The target, a bacterial shikimate kinase: MVKSLILVGYMGCGKSTLGSLISEVNSLPYIDLDKYIELKENTSIVKMFDDNGELFFRKKERFYLEQIFMKPHPLIISLGGGTPCYFDNIDFLNLNDQVLTIFLKTSPKELAKRLYKKKDNRPMISHLKSEQELHDYIAKHLYERLPYYLKAKKTIITDKKTIKSLVDEINLLLT

The starting binder, a 113-residue nanobody: QVQLQESGGGLVQPGGSLRLSCAASGTIIDKYIYGWYRQAPGKERELVASIWSNGFTNYAESVEGRFTISRDNVKNTLYLQMNSLKPEDTAMYYCRDNRSGSWGQGTQVTVSS

Here is the predicted structure of the unmutated complex.
Amino acid sequence: MVKSLILVGYMGCGKSTLGSLISEVNSLPYIDLDKYIELKENTSIVKMFDDNGELFFRKKERFYLEQIFMKPHPLIISLGGGTPCYFDNIDFLNLNDQVLTIFLKTSPKELAKRLYKKKDNRPMISHLKSEQELHDYIAKHLYERLPYYLKAKKTIITDKKTIKSLVDEINLLLT
Amino acid sequence: QVQLQESGGGLVQPGGSLRLSCAASGTIIDKYIYGWYRQAPGKERELVASIWSNGFTNYAESVEGRFTISRDNVKNTLYLQMNSLKPEDTAMYYCRDNRSGSWGQGTQVTVSS
């Protein structure tokens, strides 16, 4: 029986790209949690933070995470980079026998390279002036989040692998 | 084997109250059974309220302030106190074992003027 897939990892690790491709290959529904929340709330996450603060958003995020889990399985979900790091969210996900959580582990060097090219689209990092400054920010921030990411049932290292190789590796875990 | 028995539904007038119970066996209420869900005719099943092992609660906006979720770990039972009921609350109400994905049979709540 194919399990539902939940992709966990830092921003820039490829959750959305891989989630979408795996959805196409397996003909399974794909949900990007952040986009789902924005659709249901009819507003952006940035605006939710600005208007109501982070705790408000994190409570909404957990509510919608619980709601998605009542949907028919199997399905594929990519989480926000912070989602597993709040409340007991990762433990909640891991209790479901029909769910496989995968941490997509990308090195700080590779993350910095990817994110620096697009930093102006990301308010958290748009002020950083160099790839090295971004790398140092990411290394510190990832270190704080790593204990939560490592709670995922499986870890896949993404560095030096093609997207096709990663899709194949994940598909073997789903069977 | 997980067994979930919802009860306490019925017909009430707008503004009335009901208390739903979900009695569970073959599972652990404060670990795997912590949410009430409802499904109105022609609609998707939706989360109404949840209570976590640490006692934190979360509610749909449509019921906030009117519904209260609670549990009794000794009786292995989850509760939903529903006050100030509206016709929009008419639905089949369910609890769910989140480990296995099993649902109870549900209990019907009908709010009719």
């Amino acid at each position: 029986m194919v399990k539902s897939l939940i992709l966990v990892g830092y921003m820039g690790c490829g959750k959305s790209t891989l989630g979408s491709l795996i959805s196409e290959v397996n003909s399974l529904p794909y949900i990007d949690l952040d986009k789902y929340i924005e659709l249901k709330e009819n507003t952006s996450i940035v605006k939710m933070f600005d208007d109501n603060g982070e705790l408000f958003f994190r409570k909404k995020e957990r509510f919608y995470l619980e709601q998605i889990f009542m949907k028919p399985h199997p399905l594929i979900i990519s989480l926000g980079g912070g989602t597993p790091c709040y409340f007991d969210n990762i433990d909640f996900l891991n209790l479901n026998d029909q769910v496989l959580t995968i941490f997509l582990k990308t090195s700080p060097k590779e993350l910095a390279k990817r994110l620096y090219k697009k930093k102006d689209n990301r308010p958290m990092i748009s002020h950083l002036k160099s790839e090295q400054e971004l790398h140092d920010y990411i290394a510190k921030h990832l270190y704080e989040r790593l204990p939560y990411y490592l709670k995922a049932k499986k870890t896949i290292i993404t560095d030096k692998k093609t997207i096709k190789s990663l899709v194949d590796e994940i598909n073997l875990l789903l069977t | 084997q997980v067994q979930l028995q919802e009860s306490g539904g019925g017909l009430v007038q707008p503004g009335g109250s009901l208390r739903l119970s979900c009695a569970a066996s073959g599972t652990i209420i404060d670990k795997y059974i912590y949410g009430w869900y409802r499904q109105a005719p022609g609609k998707e099943r939706e989360l109404v309220a949840s209570i976590w092992s640490n006692g934190f609660t979360n509610y749909a906006e449509s019921v906030e302030g009117r519904f209260t979720i609670s549990r009794d770990n000794v009786k292995n039972t989850l509760y939903l106190q529903m006050n100030s009921l509206k016709p929009e609350d008419t639905a089949m109400y369910y609890c769910r074992d989140n480990r296995s994905g099993s649902w109870g049979q549900g209990t019907q709540v009908t709010v009719s003027s």

The site was a largely helical surface of the target. Its hydrophobic residues F63, F69, M70, F87, F92 and L95 lay among charged ones, including K60, R62, E66 and K71. The nanobody met it with both framework and loops: framework residues Y37, R45 and W103 gathered around the target's M70, CDR2 faced the target's E66, and CDR1 and CDR3 reached toward the target's F92 to D97. Residues are numbered sequentially along each chain, not by an antibody scheme. All structures and binding outcomes here were computed, not measured.

The first design combined I to S at position 33 in CDR1 with R to K at position 99 in CDR3, and was predicted to bind more strongly than the start. I33 had made no lasting contact, whereas S33 rested against the target's F92. The binder's N98 also gained contact with that ring, while its Y34 lost it. K99 kept arginine's interactions with the target's D97, including the salt bridge. The smaller serine may have let the loops settle around F92, but neither mutation was tested alone. Both were kept in the working design, the best so far and the base for further mutations.

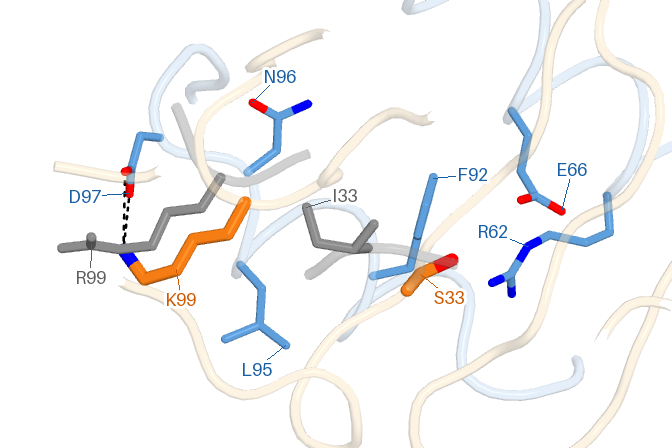
I to S at 33 and R to K at 99 near target F92 and D97, with old side chains gray, new ones orange and target residues blue. The close-ups each come from a single predicted structure, whose polar contacts are dashed; the description keeps to bonds found in a majority of the models.

The predicted effect of S to Y at position 33 with N to K at position 58 was strongly detrimental. No reliable binding arrangement emerged, so only the old contacts offered clues. Tyrosine may have been too bulky beside the target's F92, and lysine may have forfeited the hydrogen bond from the binder's N58, in CDR2, to the backbone of the target's K59. Both were dropped.

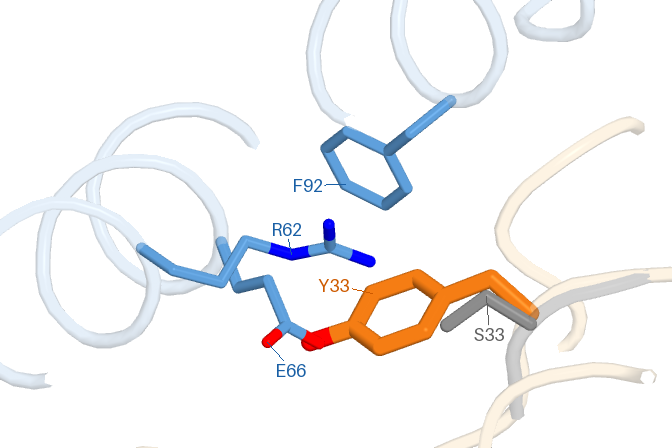
S to Y at 33, overlaid on the earlier pose, with target R62, E66 and F92.

Following S to R at both positions 50 and 100, the complex was predicted to be far less stable, and its geometry was uncertain. S50 in CDR2 had hydrogen-bonded to the target's E66, while S100 in CDR3 had only grazed the target's D97 and Q98. Arginine looks attractive near acidic residues, but a salt bridge needs room as well as opposite charges, and room may have been lacking. Both serines stayed.

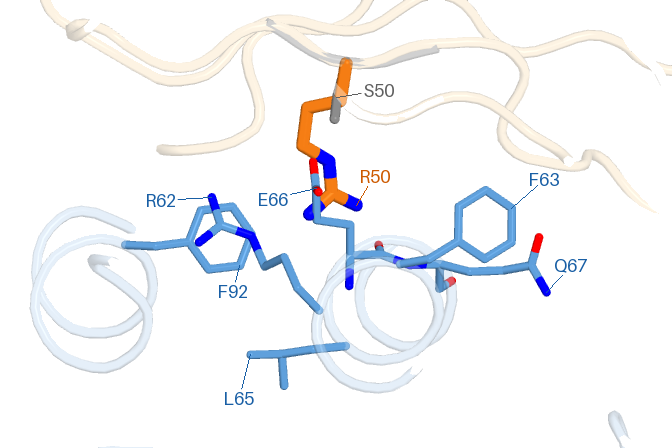
S to R at 50, overlaid on the earlier pose, with target F63, E66 and Q67.

With F to D at position 56 in CDR2, the binder was predicted to bind more strongly. Neither residue held a steady contact with the target. Elsewhere, the backbone of the binder's T57 gained a hydrogen bond to the target's K59, and the binder's K99 lost its backbone bond to the target's D97. An acid may suit a loop facing the target's basic K59 and R62, though no direct contact explained the gain. D56 joined the working design.

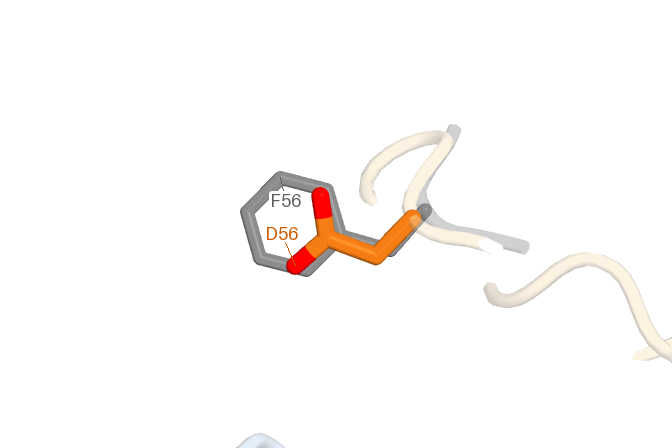
F to D at 56, with no target residue close enough to draw.

The computed effect of W to I at position 52 in CDR2 was severely unfavorable. Tryptophan had lain against the target's R62 and F87 and hydrogen-bonded to its E66. Isoleucine touched the target's D88 instead, and the binder's T57 and R96 lost their hydrogen bonds to the target. A small branched side chain apparently could not replace a broad ring carrying a hydrogen-bond donor, and W52 stayed.

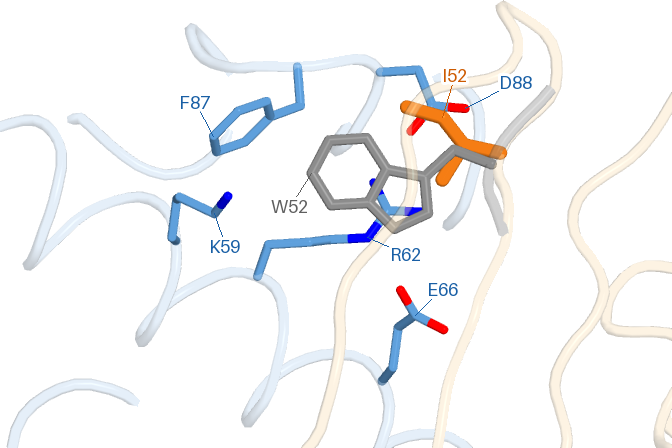
W to I at 52, with target R62, E66, F87 and D88.

Following W to F at position 52, the modelled complex was much less stable than the working design. The binder sat differently, with phenylalanine against the target's F63, E66, Q67 and M70, and the binder's S33, T57 and R96 each lost an interaction. Phenylalanine is aromatic but lacks tryptophan's ring NH, and the hydrogen bond to E66 was gone. A ring alone seemed insufficient, and the mutation was discarded.

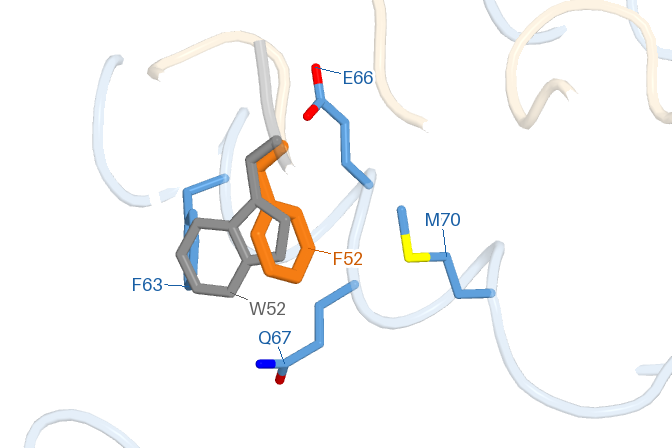
W to F at 52, with the old binder overlaid on the new pose beside target F63, E66, Q67 and M70.

A design with R to S at position 96 in CDR3 was predicted to bind about as strongly as the working design. Arginine had hydrogen-bonded to the backbone of the target's F69 and leaned on its M70, while serine only brushed M70. New hydrogen bonds may have compensated, from the binder's S33 to the target's E66 and from the binder's N98 to the backbone of the target's F92. R96 was retained.

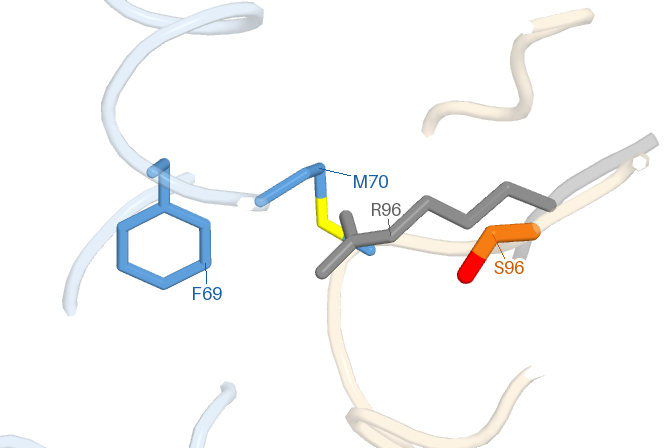
R to S at 96, with target F69 and M70.

The predicted effect of N to I at position 58 with G to L at position 101 was favorable. I58 gave up asparagine's hydrogen bond to the target's K59, and the neighboring T57 lost its own, but I58 lay against the target's R62 as well as F63. In CDR3, where glycine had made no lasting contact, L101 reached the target's F69, H73 and N96. Added nonpolar contact plausibly outweighed the lost bonds, although the two contributions could not be separated. Both entered the working design.

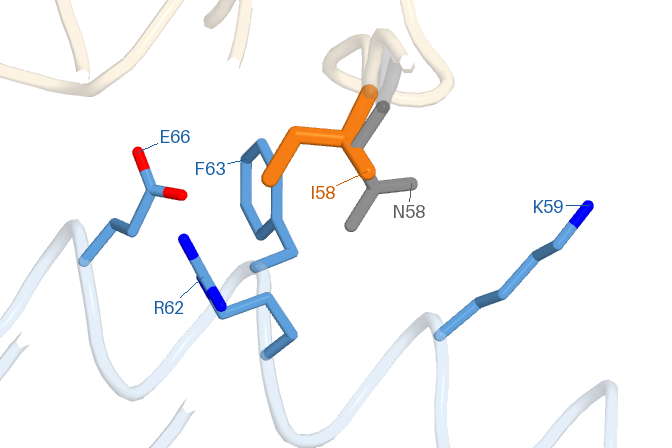
N to I at 58, with target K59, R62 and F63.

Following Y to R at position 32 and R to H at position 96, the complex was predicted to be less stable. Y32 in CDR1 had covered the target's L95, whereas arginine found no steady partner. H96 still met the target's M70 but lost the bond to its F69. The binder's R45 and K99 also stopped packing against M70 and L95, respectively. Uncovering the target's hydrophobic L95 was one plausible cost, but either mutation could have contributed. Neither was kept.

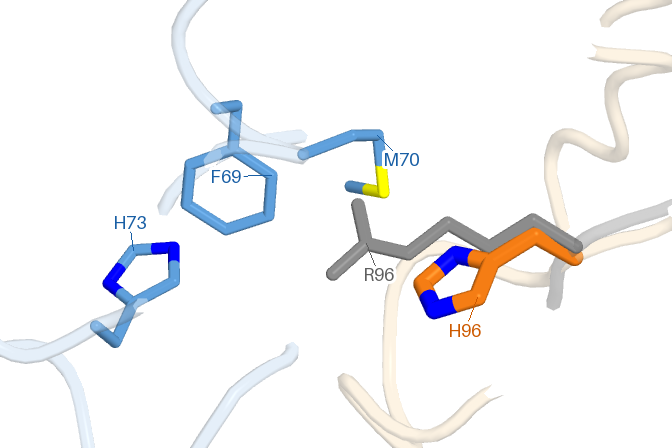
R to H at 96, with target F69, M70 and H73.

A design pairing I to M at position 58 with K to R at position 99 was predicted to bind far more weakly, and could not be placed reliably. I58 had fitted against the target's R62 and F63. K99 by now rested on the target's L95 and hydrogen-bonded to that residue's backbone and to N96. Even these conservative changes may have disturbed a close fit, although arginine at 99 had been accommodated in the starting design. Both were dropped.

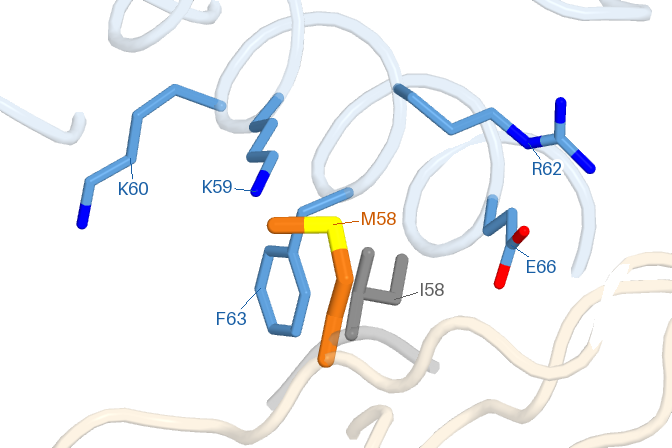
I to M at 58, with target R62 and F63.

The computed effect of S to A at position 53 in CDR2 was about neutral. Neither side chain engaged the target consistently, which suggested that the hydroxyl contributed little despite sitting next to the binder's W52. The working design kept serine.

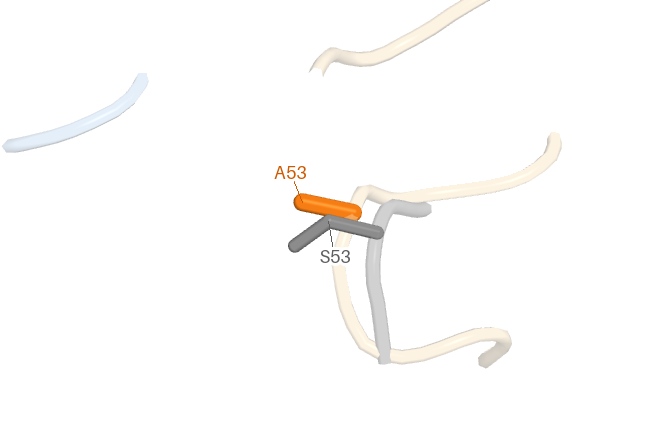
S to A at 53, with no target residue near enough to show.

Following D to S at position 30 in CDR1, the modelled complex was about equally stable. Neither residue had a regular partner on the target, so the lost charge probably mattered little. D30 remained.

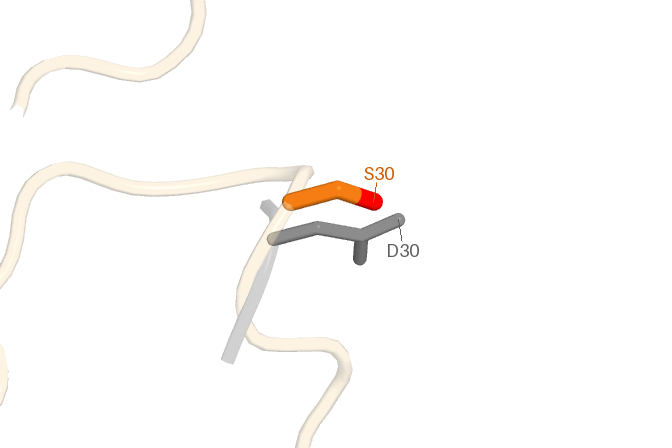
D to S at 30, with no target residue within drawing range.

With I to Y at position 58 and K to T at position 99, the binder was expected to bind much more weakly, and no trustworthy pose was found. Tyrosine may have crowded the target's R62 and F63, or threonine may have been too short to reproduce lysine's contacts with the target's L95. Neither was carried forward.

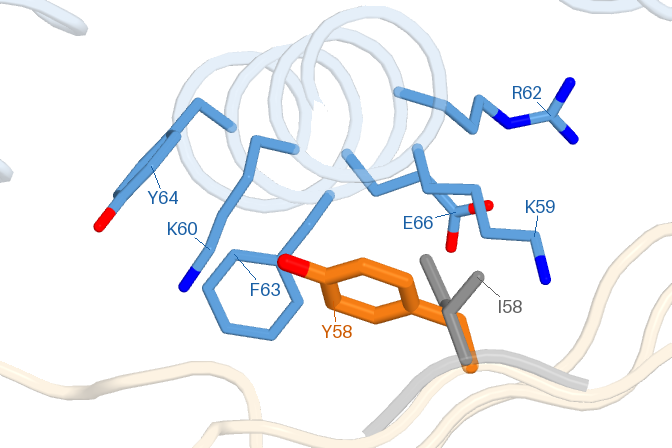
I to Y at 58, overlaid on the earlier pose, with target K59, R62 and F63.

The predicted effect of R to M at position 96 was essentially neutral. Methionine kept contact with the target's M70 but lost the hydrogen bond to its F69. The binder's R45 traded contact with M70 for a backbone hydrogen bond to the target's Q67, and the binder's L101 lost touch with the target's N96. Together with the serine result, this suggested that arginine's charge and hydrogen bond were dispensable here. The working design was unchanged.

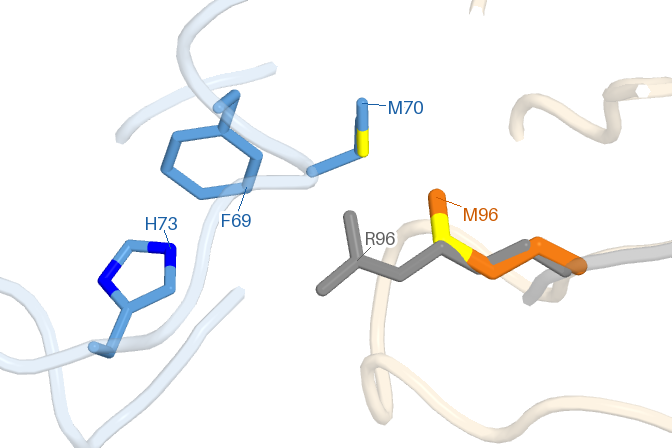
R to M at 96, with target F69, M70 and H73.

Following S to G at position 50, the complex was predicted to be far less stable, with no dependable arrangement of the partners. Glycine removed the hydroxyl that had bonded to the target's E66, and may also have loosened the binder's backbone. Because this mutation came alone, it showed the importance of S50 more clearly than the earlier arginine pair. Serine stayed.

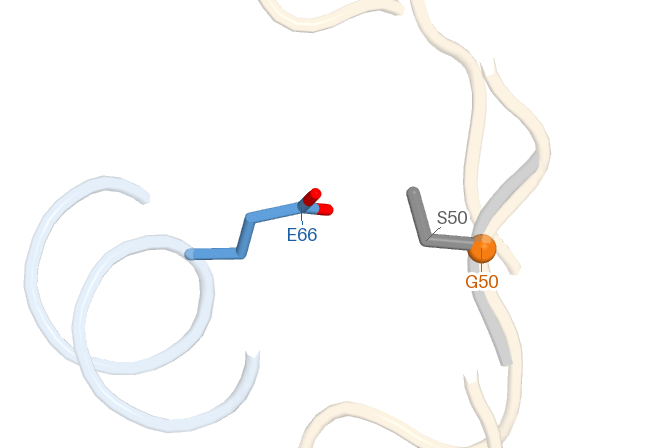
S to G at 50, overlaid on the earlier pose, with target E66.

A design with Y to F at position 59 in CDR2 and N to R at position 98 in CDR3 was predicted to bind far more weakly. Both rings at 59 merely skimmed the target's F63, and R98 kept asparagine's contact with the target's F92 while adding its L95. The contacts did not explain the loss, a reminder that touching more of a target need not help. Both mutations were discarded.

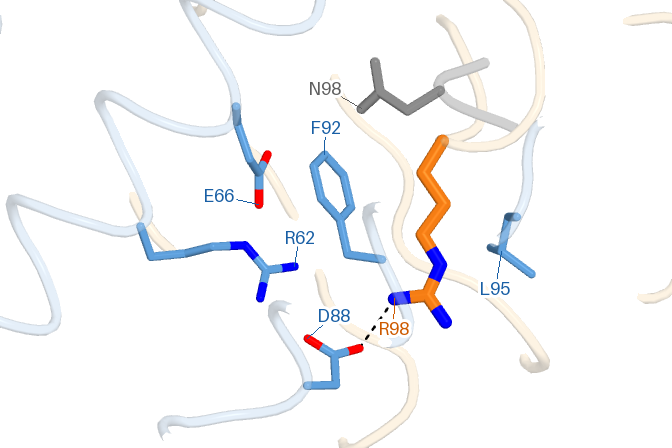
N to R at 98, with target D88, F92 and L95.

The predicted effect of W to Y at position 52 with K to S at position 99 was strongly detrimental, leaving the binder's placement uncertain. Tyrosine can donate a hydrogen bond, but from a different point than tryptophan, so it may have missed the target's E66. Serine may also have fallen short of the target's L95. Neither was adopted.

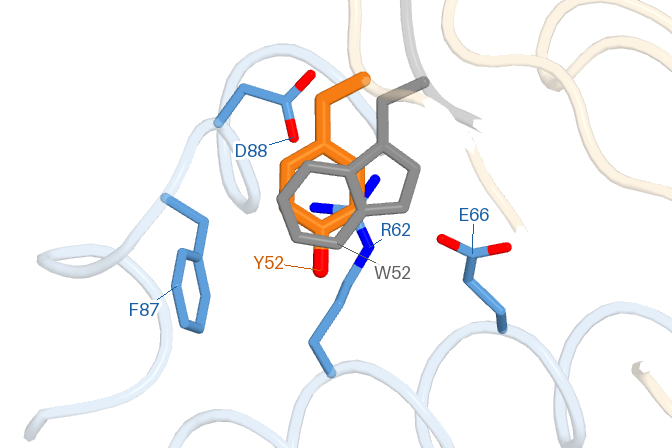
W to Y at 52, with target R62, E66 and F87.

The best design overall was therefore the eighth: QVQLQESGGGLVQPGGSLRLSCAASGTIIDKYSYGWYRQAPGKERELVASIWSNGDTIYAESVEGRFTISRDNVKNTLYLQMNSLKPEDTAMYYCRDNKSLSWGQGTQVTVSS

It carried I to S at position 33, F to D at position 56, N to I at position 58, R to K at position 99 and G to L at position 101. Its interface was modelled with confidence, and it was predicted to bind far more strongly than the start.

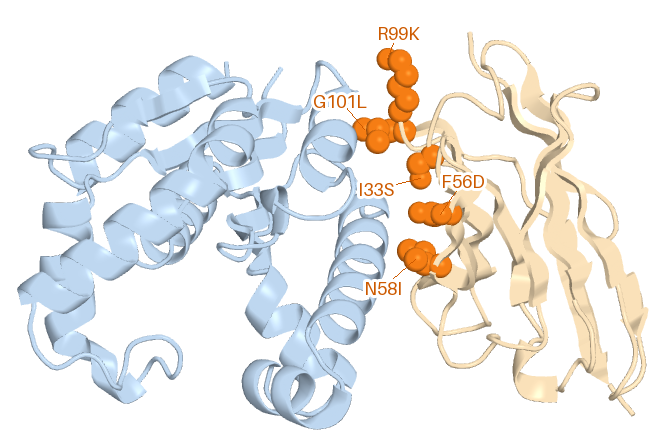
The final complex, with the target pale blue, the binder pale orange and side chains that differ from the start as orange spheres.

The predictions favor a binder that meets the target's E66 with two hydrogen-bond donors: a small serine at 50 and a tryptophan at 52, whose ring also covers the target's R62 and F87. On evidence from paired mutations, they favor isoleucine at 58 against the target's F63, leucine at 101 against its F69, and the binder's Y32, S33, N98 and K99 around the target's F92 and L95. Aspartate is preferred to phenylalanine at 56. The binder's framework, never mutated, supplies Y37, R45 and W103 around the target's M70, L47 and A60 on its F63, and E44 and E61 in salt bridges with its K71 and K60.

Binder positions 30, 53 and 96 appear tolerant of the single changes tried. The predictions argue most directly against replacing S50 or W52. Less certainly, because those mutations came in pairs, they also disfavor tyrosine at 33 or 58, long flexible side chains at 58, arginine at 32 or 98, and short polar side chains at 99.